# Side-chain substitutions in a minibinder designed against a bacterial protein tyrosine phosphatase

The target is a bacterial protein tyrosine phosphatase, an enzyme that removes phosphate from phosphotyrosine. The site consists of a loop running from D124 to G129, the loop residues W45 and H46, and the helical residues R54 and R131.

Target sequence: MIRVLFVCLGNICRSPTAEGMLRRRIREAGLADRVEIDSCGVGPWHVGEPPDARARKAAARRGLDIGDLRGRQLVAADFSRFDYLLAMDHDNLATLEKQRPADCRAHVGLFLAYAGLADTPVPDPYFGGERGFEEMMDLLESACEGLVASLEQRLEASS

Starting sequence of the 65-residue binder: SNMSPEEKQREMLRRIREQGILEPDLFQKLKTYDEVDWDAVLSYLRYMGKNDQARRVQALMRLLQ

Co-folded model of the target and the binder:
Amino acid sequence: MIRVLFVCLGNICRSPTAEGMLRRRIREAGLADRVEIDSCGVGPWHVGEPPDARARKAAARRGLDIGDLRGRQLVAADFSRFDYLLAMDHDNLATLEKQRPADCRAHVGLFLAYAGLADTPVPDPYFGGERGFEEMMDLLESACEGLVASLEQRLEASS
Amino acid sequence: SNMSPEEKQREMLRRIREQGILEPDLFQKLKTYDEVDWDAVLSYLRYMGKNDQARRVQALMRLLQ
Repeated sequence: MIRVLFVCLGNICRSPTAEGMLRRRIREAGLADRVEIDSCGVGPWHVGEPPDARARKAAARRGLDIGDLRGRQLVAADFSRFDYLLAMDHDNLATLEKQRPADCRAHVGLFLAYAGLADTPVPDPYFGGERGFEEMMDLLESACEGLVASLEQRLEASS
Repeated sequence: SNMSPEEKQREMLRRIREQGILEPDLFQKLKTYDEVDWDAVLSYLRYMGKNDQARRVQALMRLLQ
């Protein structure tokens, strides 16, 4: 079982959408029994809340239903439970690295590396209009494609 | 009287800067957006307990619309 955690600031726009997208792609690839996926936020502000309505609308336009997801905050146990902790931006990454235990074995890095975009953040869409949410969707889709391919290679090499 | 959406956003940001309505970090972040959702800005300010800032932004929104 490979465990993947997406991390953004509030867990209402970027990370829950990435969770839903990766879960759909993992199911389509026949890997649902081998990959677990979750998301969380660095901040506490939206614990228990559904994803932002604008993110849910953008996801729905692409056939993705994320409305049953609820925000939660990053906890210390996440560093031992998950094999991947994937940050949406450099601020999220810095927080992960600061909180990372010395014995952490997880891969901690930027999600868009899986889109072939080194050192590149998913911009926070929160203060922007609908175009910003569609741009978020495009970036997340590209990175999810690369991540699925990487996970397939890892799982194949383990067999 | 008939400013474009782009002209309205530029005027909003200009007045916010001149009057010092928002914290510098938030102001600089808003400048990076092609299109600012001012209702989202109001929601954020109220959620963070910055009600005076929210009231001043809302007043500008009404003035320019």

The binder meets the site with helix 2, helix 3 and the loop between them. All structures and binding effects described here come from computed models, not from measurement. Each variant is built on and compared with the baseline, the best design up to that point. Substitutions always refer to the binder.

## 1. Variant K29R, Y33L

K29, in helix 2, forms a salt bridge with target D124 and rests against target F127. Y33, in the binder's loop, hydrogen-bonds to the target's D124 backbone and lies across D124, P125, F127 and G128.

The calculation strongly disfavors the pair, and no reliable binding mode emerges. Leucine lacks tyrosine's ring and hydroxyl, a plausible cause, although arginine may also contribute.

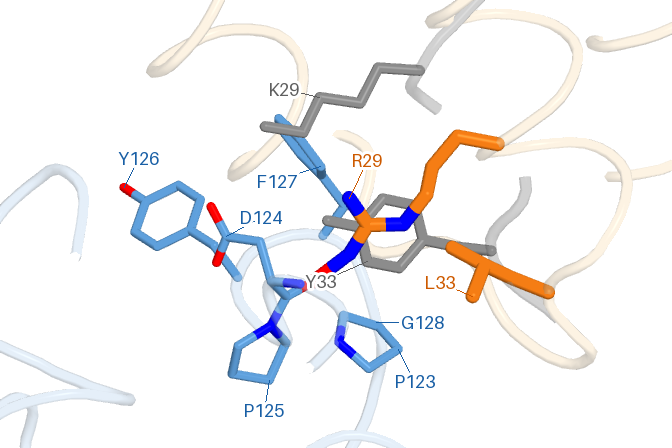
Y33L and K29R beside target residues P123 to G128, with old side chains in gray, new ones in orange and the target in blue. Each close-up shows one of several predicted models, with close polar atoms joined by dashes; some don't hold up in repeat predictions, and the text doesn't count them.

## 2. Variant A40L

A40, in helix 3, only grazes target R54, Y126 and F127.

The substitution is predicted to be very harmful, leaving the binder's placement uncertain. Alanine's light contact probably marks a tight space that cannot take a larger side chain.

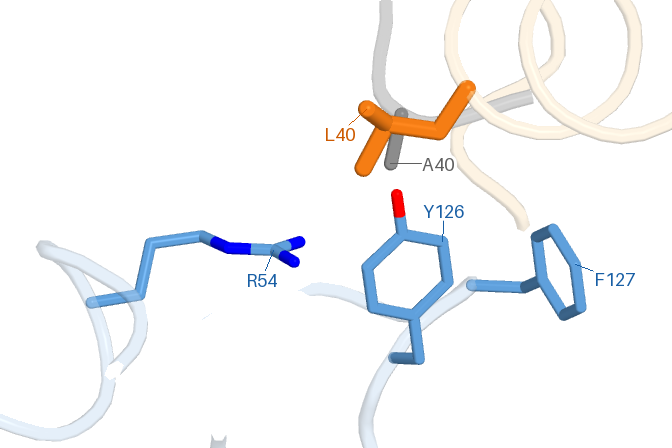
A40L with target R54, Y126 and F127.

## 3. Variant K29I, E35T

K29 pairs with target D124 and leans on F127. The binder's loop residue E35 lies against target G129, joined to it by a hydrogen bond between backbones.

The modelled interaction gets much weaker, with no dependable docked structure. Isoleucine cannot form the salt bridge, and threonine's branching may distort the loop, but the two effects cannot be separated.

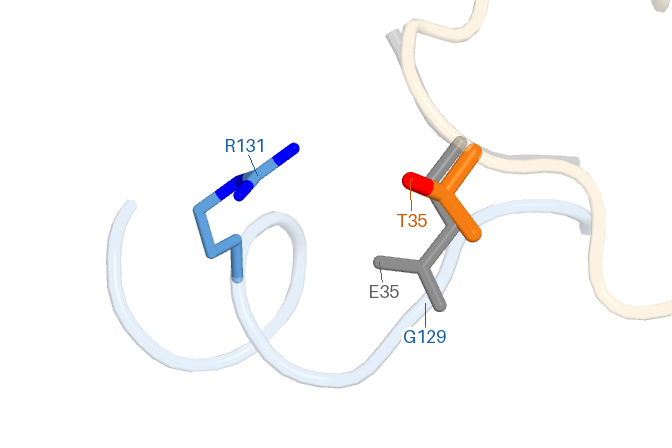
E35T with target G129 and R131.

## 4. Variant K29R, V36F, Y44E

K29 contacts target D124 and F127. The same target phenylalanine is brushed by V36, in the binder's loop, and supported by Y44, in helix 3.

This combination is heavily disfavored by the calculation, and its orientation on the target is unresolved. Added bulk at position 36 or a charge beside the target's nonpolar ring could be responsible. So could K29R, which variant 1 shares.

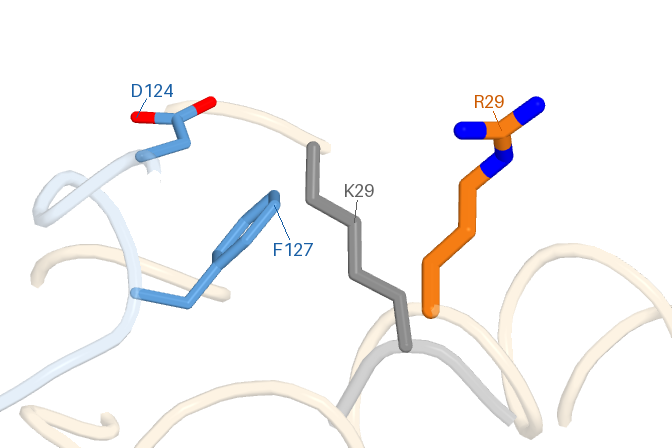
K29R near target D124 and F127, with the variant superimposed on the baseline pose.

## 5. Variant L26V, Y33R

L26, in helix 2, presses against target F127, while Y33 covers the target loop and hydrogen-bonds to its backbone.

Predicted binding falls sharply, and the model settles on no trustworthy complex. Valine may be too short to reach F127, and flexible, charged arginine is probably a poor stand-in for a flat ring. Neither is tested alone.

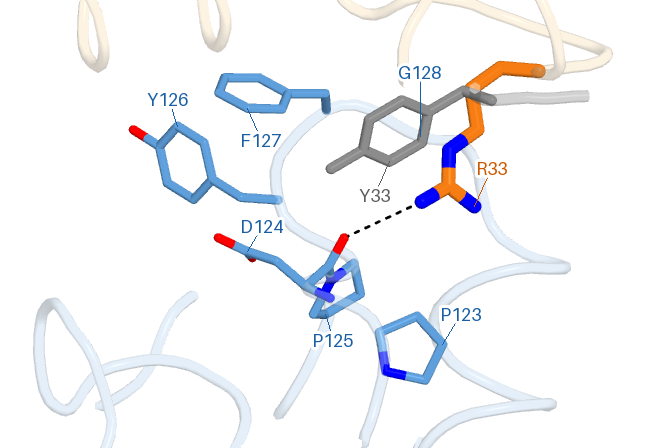
Y33R with target residues P123 to G128.

## 6. Variant L26F

L26 is one of several binder side chains surrounding target F127.

Here the modelled interaction gets weaker. F26 still contacts F127, so the contacts do not explain the decline. The starting design remains the baseline.

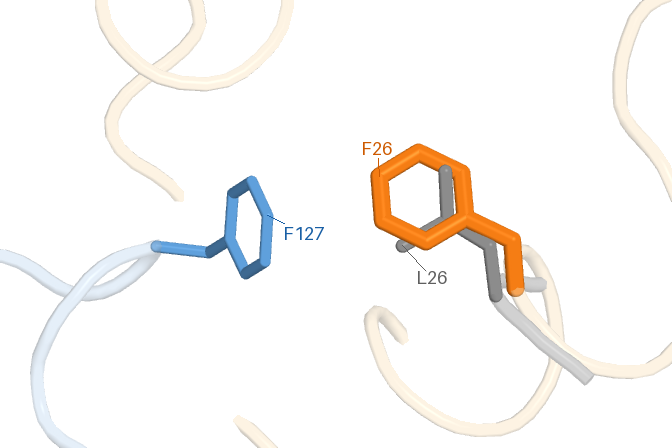
L26F with target F127.

## 7. Variant V41L, Y47L

Both positions are in helix 3. V41 touches target F127. Y47 lies against target W45 and hydrogen-bonds to the W45 backbone and to target E49.

The calculation favors this variant, which becomes the baseline. L41 keeps the F127 contact, and L47 keeps the W45 contact without the hydrogen bonds. Binder A40 also gains a backbone hydrogen bond to target Y126. Nonpolar contact may be enough beside the tryptophan, though this comparison cannot divide the credit.

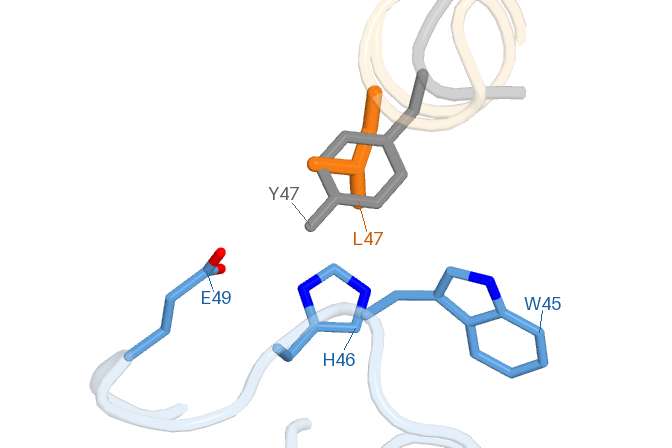
Y47L with target W45, H46 and E49.

## 8. Variant L30F, Y33N, D37E

L30, in helix 2, abuts target F127. Y33 hydrogen-bonds to the target's D124 backbone and contacts F127 and G128. D37, in the binder's loop, forms a salt bridge with target R54 and a backbone hydrogen bond with F127.

Together the substitutions are predicted to be severely harmful, and no credible arrangement is found. All three alter side-chain size around F127, so any might spoil the fit.

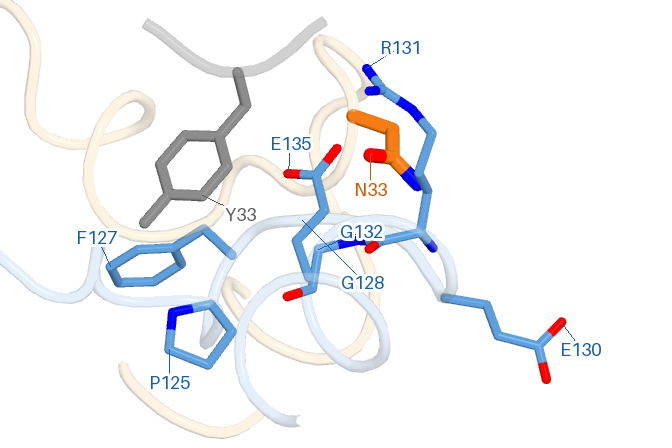
Y33N near target P125, F127, G128 and R131, with the variant overlaid on the baseline pose.

## 9. Variant Y44H

In the current baseline, Y44 of helix 3 sits against target Y126 and F127.

With this single substitution the modelled interaction gets stronger, and H44 is carried forward. Histidine contacts the same target residues. Its smaller ring may fit more comfortably beside them, but the contacts alone do not account for the gain.

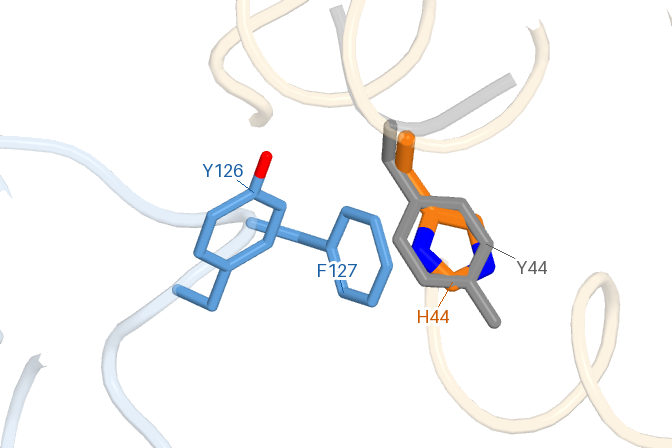
Y44H with target Y126 and F127.

## 10. Variant S43D

S43, in helix 3, makes only glancing contact with target Y126.

Aspartate is disfavored by the calculation. It remains just as marginal a contact and finds no charged partner. Placing a carboxylate at the edge of the interface may cost some hydration while offering nothing in return.

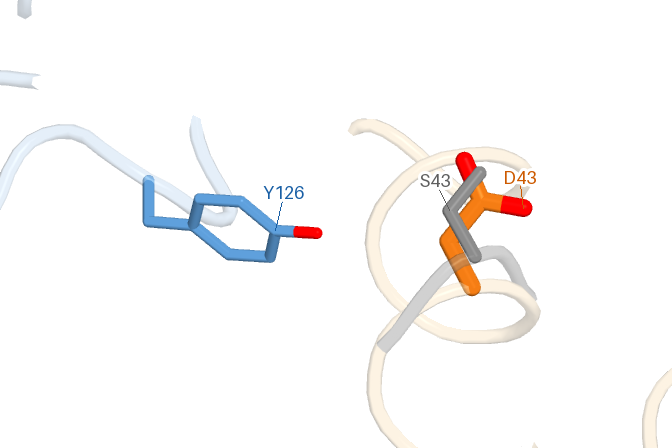
S43D with target Y126.

## 11. Variant L13F, D34E, L41V

L13, in helix 1, and D34, in the binder's loop, have no persistent contact with the target. L41 touches target F127.

The set is predicted to be helpful, and all three substitutions enter the baseline. E34 forms a salt bridge with target R131, V41 still meets F127, and F13 stays off the interface. Binder K29 loses its packing against target D124, as does H44 against Y126. Glutamate's extra reach is an appealing explanation, but D34E is not isolated.

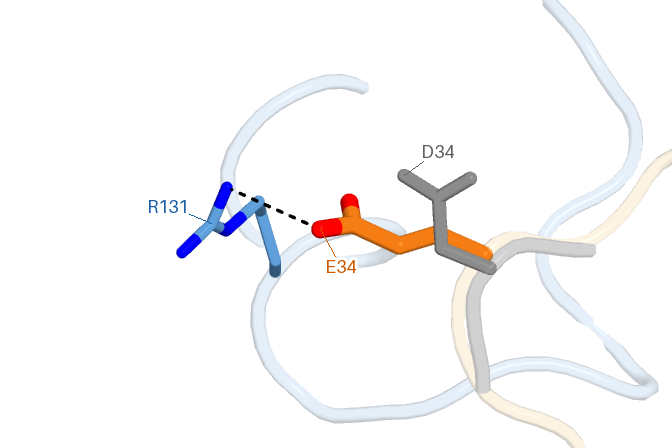
D34E with target R131.

## 12. Variant D37N, V41T

D37 pairs with target R54 and bonds to the F127 backbone, while V41 contacts the F127 ring.

The calculation disfavors the variant. N37 keeps the backbone bond and contacts target G128, but the salt bridge is gone, and T41 hardly reaches F127. Binder E35 loses its bond to target G129, although H44 regains Y126. Removing the charge and placing a hydroxyl near the ring could each be costly.

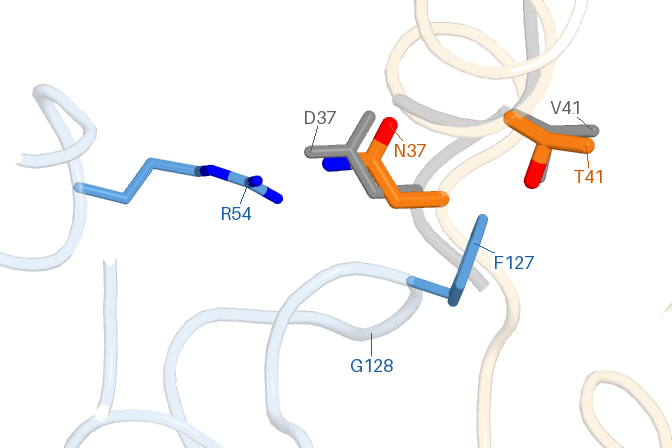
D37N and V41T with target R54, F127 and G128.

## 13. Variant E34Q, E35Q, D37E

In the binder's loop, E34 and D37 form salt bridges with target R131 and R54, respectively, and E35 bonds to the target's G129 backbone.

The modelled interaction becomes far weaker. Q34 retains a hydrogen bond to R131, but Q35 only skims the target loop. E37 keeps the backbone bond to target F127 and contacts G128, yet no longer pairs with R54. Binder A40 gains contact with F127. Losing both arginine salt bridges and the G129 bond probably matters, and position 37 seems to need the right length as well as charge.

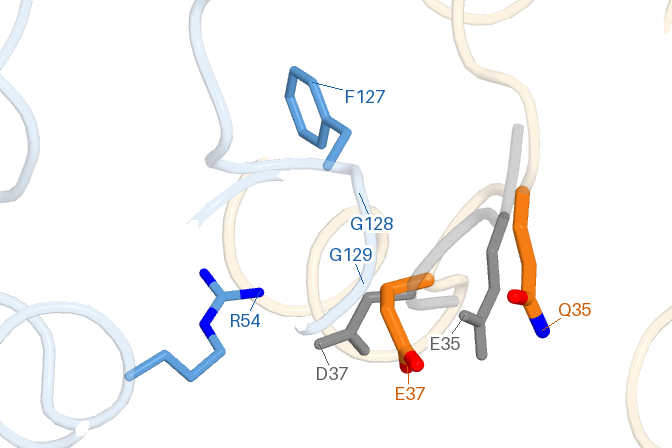
D37E and E35Q with target R54, F127, G128 and G129.

## 14. Variant L30F

L30 lies against target F127, one helical turn from binder L26.

Phenylalanine is predicted to be very harmful. F30 still touches F127, but L26 no longer does, and binder K29 loses its salt bridge with target D124. The larger ring probably pushes helix 2 away from the target, which could also have contributed in variant 8.

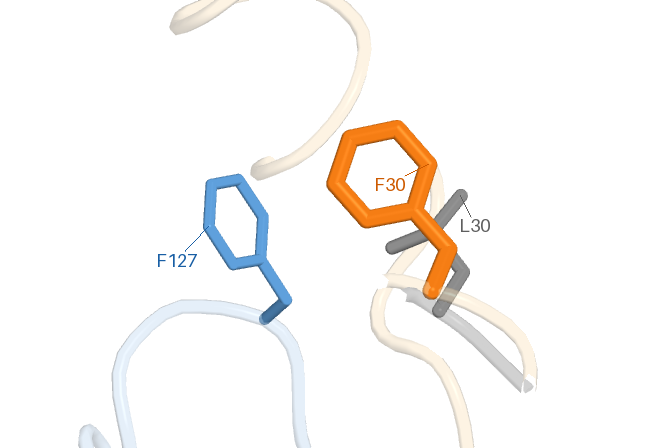
L30F with target F127.

## 15. Variant L47Y

L47 rests on target W45, and the substitution restores the starting residue.

Predicted binding weakens. Y47 contacts target H46 and E49 and hydrogen-bonds to E49, but gives up W45. This suggests that leucine's fit against the tryptophan is worth more than the polar contact, and that Y47L contributed to the gain in variant 7.

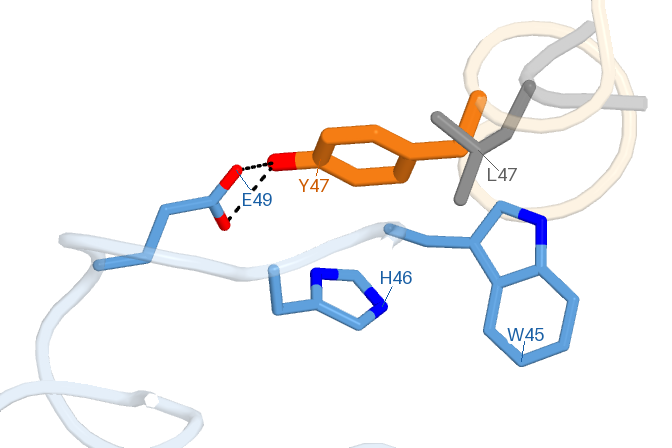
L47Y with target W45, H46 and E49.

## 16. Variant L26F

L26 still contacts target F127, now in a baseline that differs from that of variant 6.

This time the substitution is predicted to be essentially harmless, but it brings no gain and leucine is kept. F26 contacts F127, while binder K29 loses its salt bridge with target D124, so that bridge may be dispensable here. The contacts do not reveal why the two backgrounds respond differently.

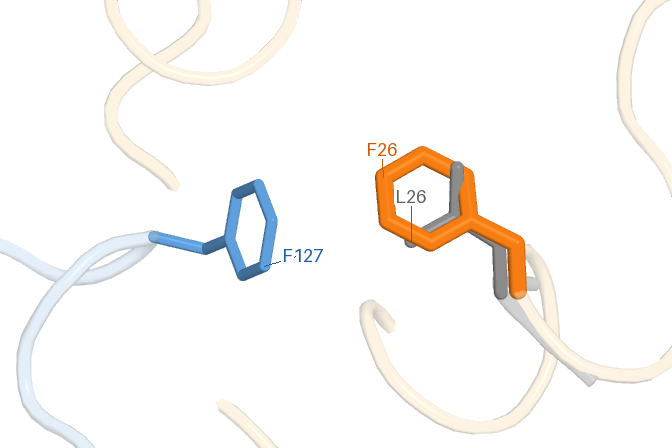
L26F alongside target F127.

## Final design and what the predictions favor

The best design is variant 11, which differs from the start by L13F, D34E, Y44H and Y47L. The calculation favors it strongly over the starting design and models its interface with confidence.

Final sequence: SNMSPEEKQREMFRRIREQGILEPDLFQKLKTYEEVDWDAVLSHLRLMGKNDQARRVQALMRLLQ

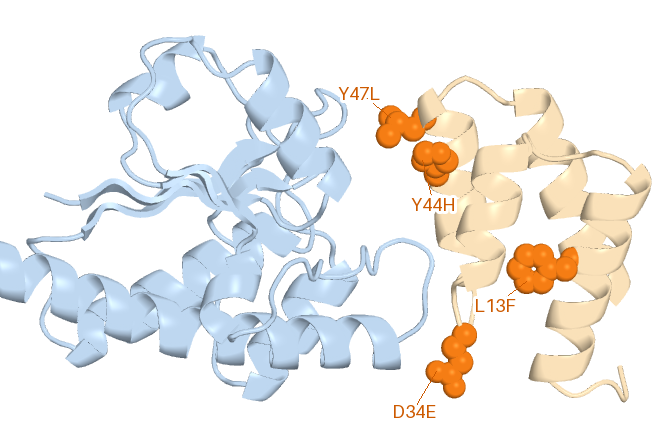
The final complex, with the target in pale blue, the binder in pale orange and side chains that differ from the start as orange spheres.

The predictions favor a close-fitting enclosure for target F127, formed by binder L26, K29, L30, Y33, V41 and H44. Leucine is preferred to phenylalanine at position 30, and phenylalanine offers no advantage at 26. Position 41 accommodates valine or leucine, and histidine improves on tyrosine at 44. Position 40, against target Y126, appears to need a small side chain.

Around this core, the favored design has acidic residues facing the target's arginines: E34 for R131 and D37 for R54. Binder K29 pairs with target D124, and Y33, E35 and D37 hydrogen-bond to the target loop's backbone. Every variant replacing K29 or Y33 is strongly disfavored, though each carries other substitutions too. Beside target W45, the models prefer nonpolar contact, supplied by binder L47 and M48.

The predictions argue against added bulk at binder positions 30 and 40, aspartate at 43 and tyrosine at 47. Less certainly, they also discourage neutralizing the loop's acidic residues, lengthening D37, or putting threonine at 41 or glutamate at 44.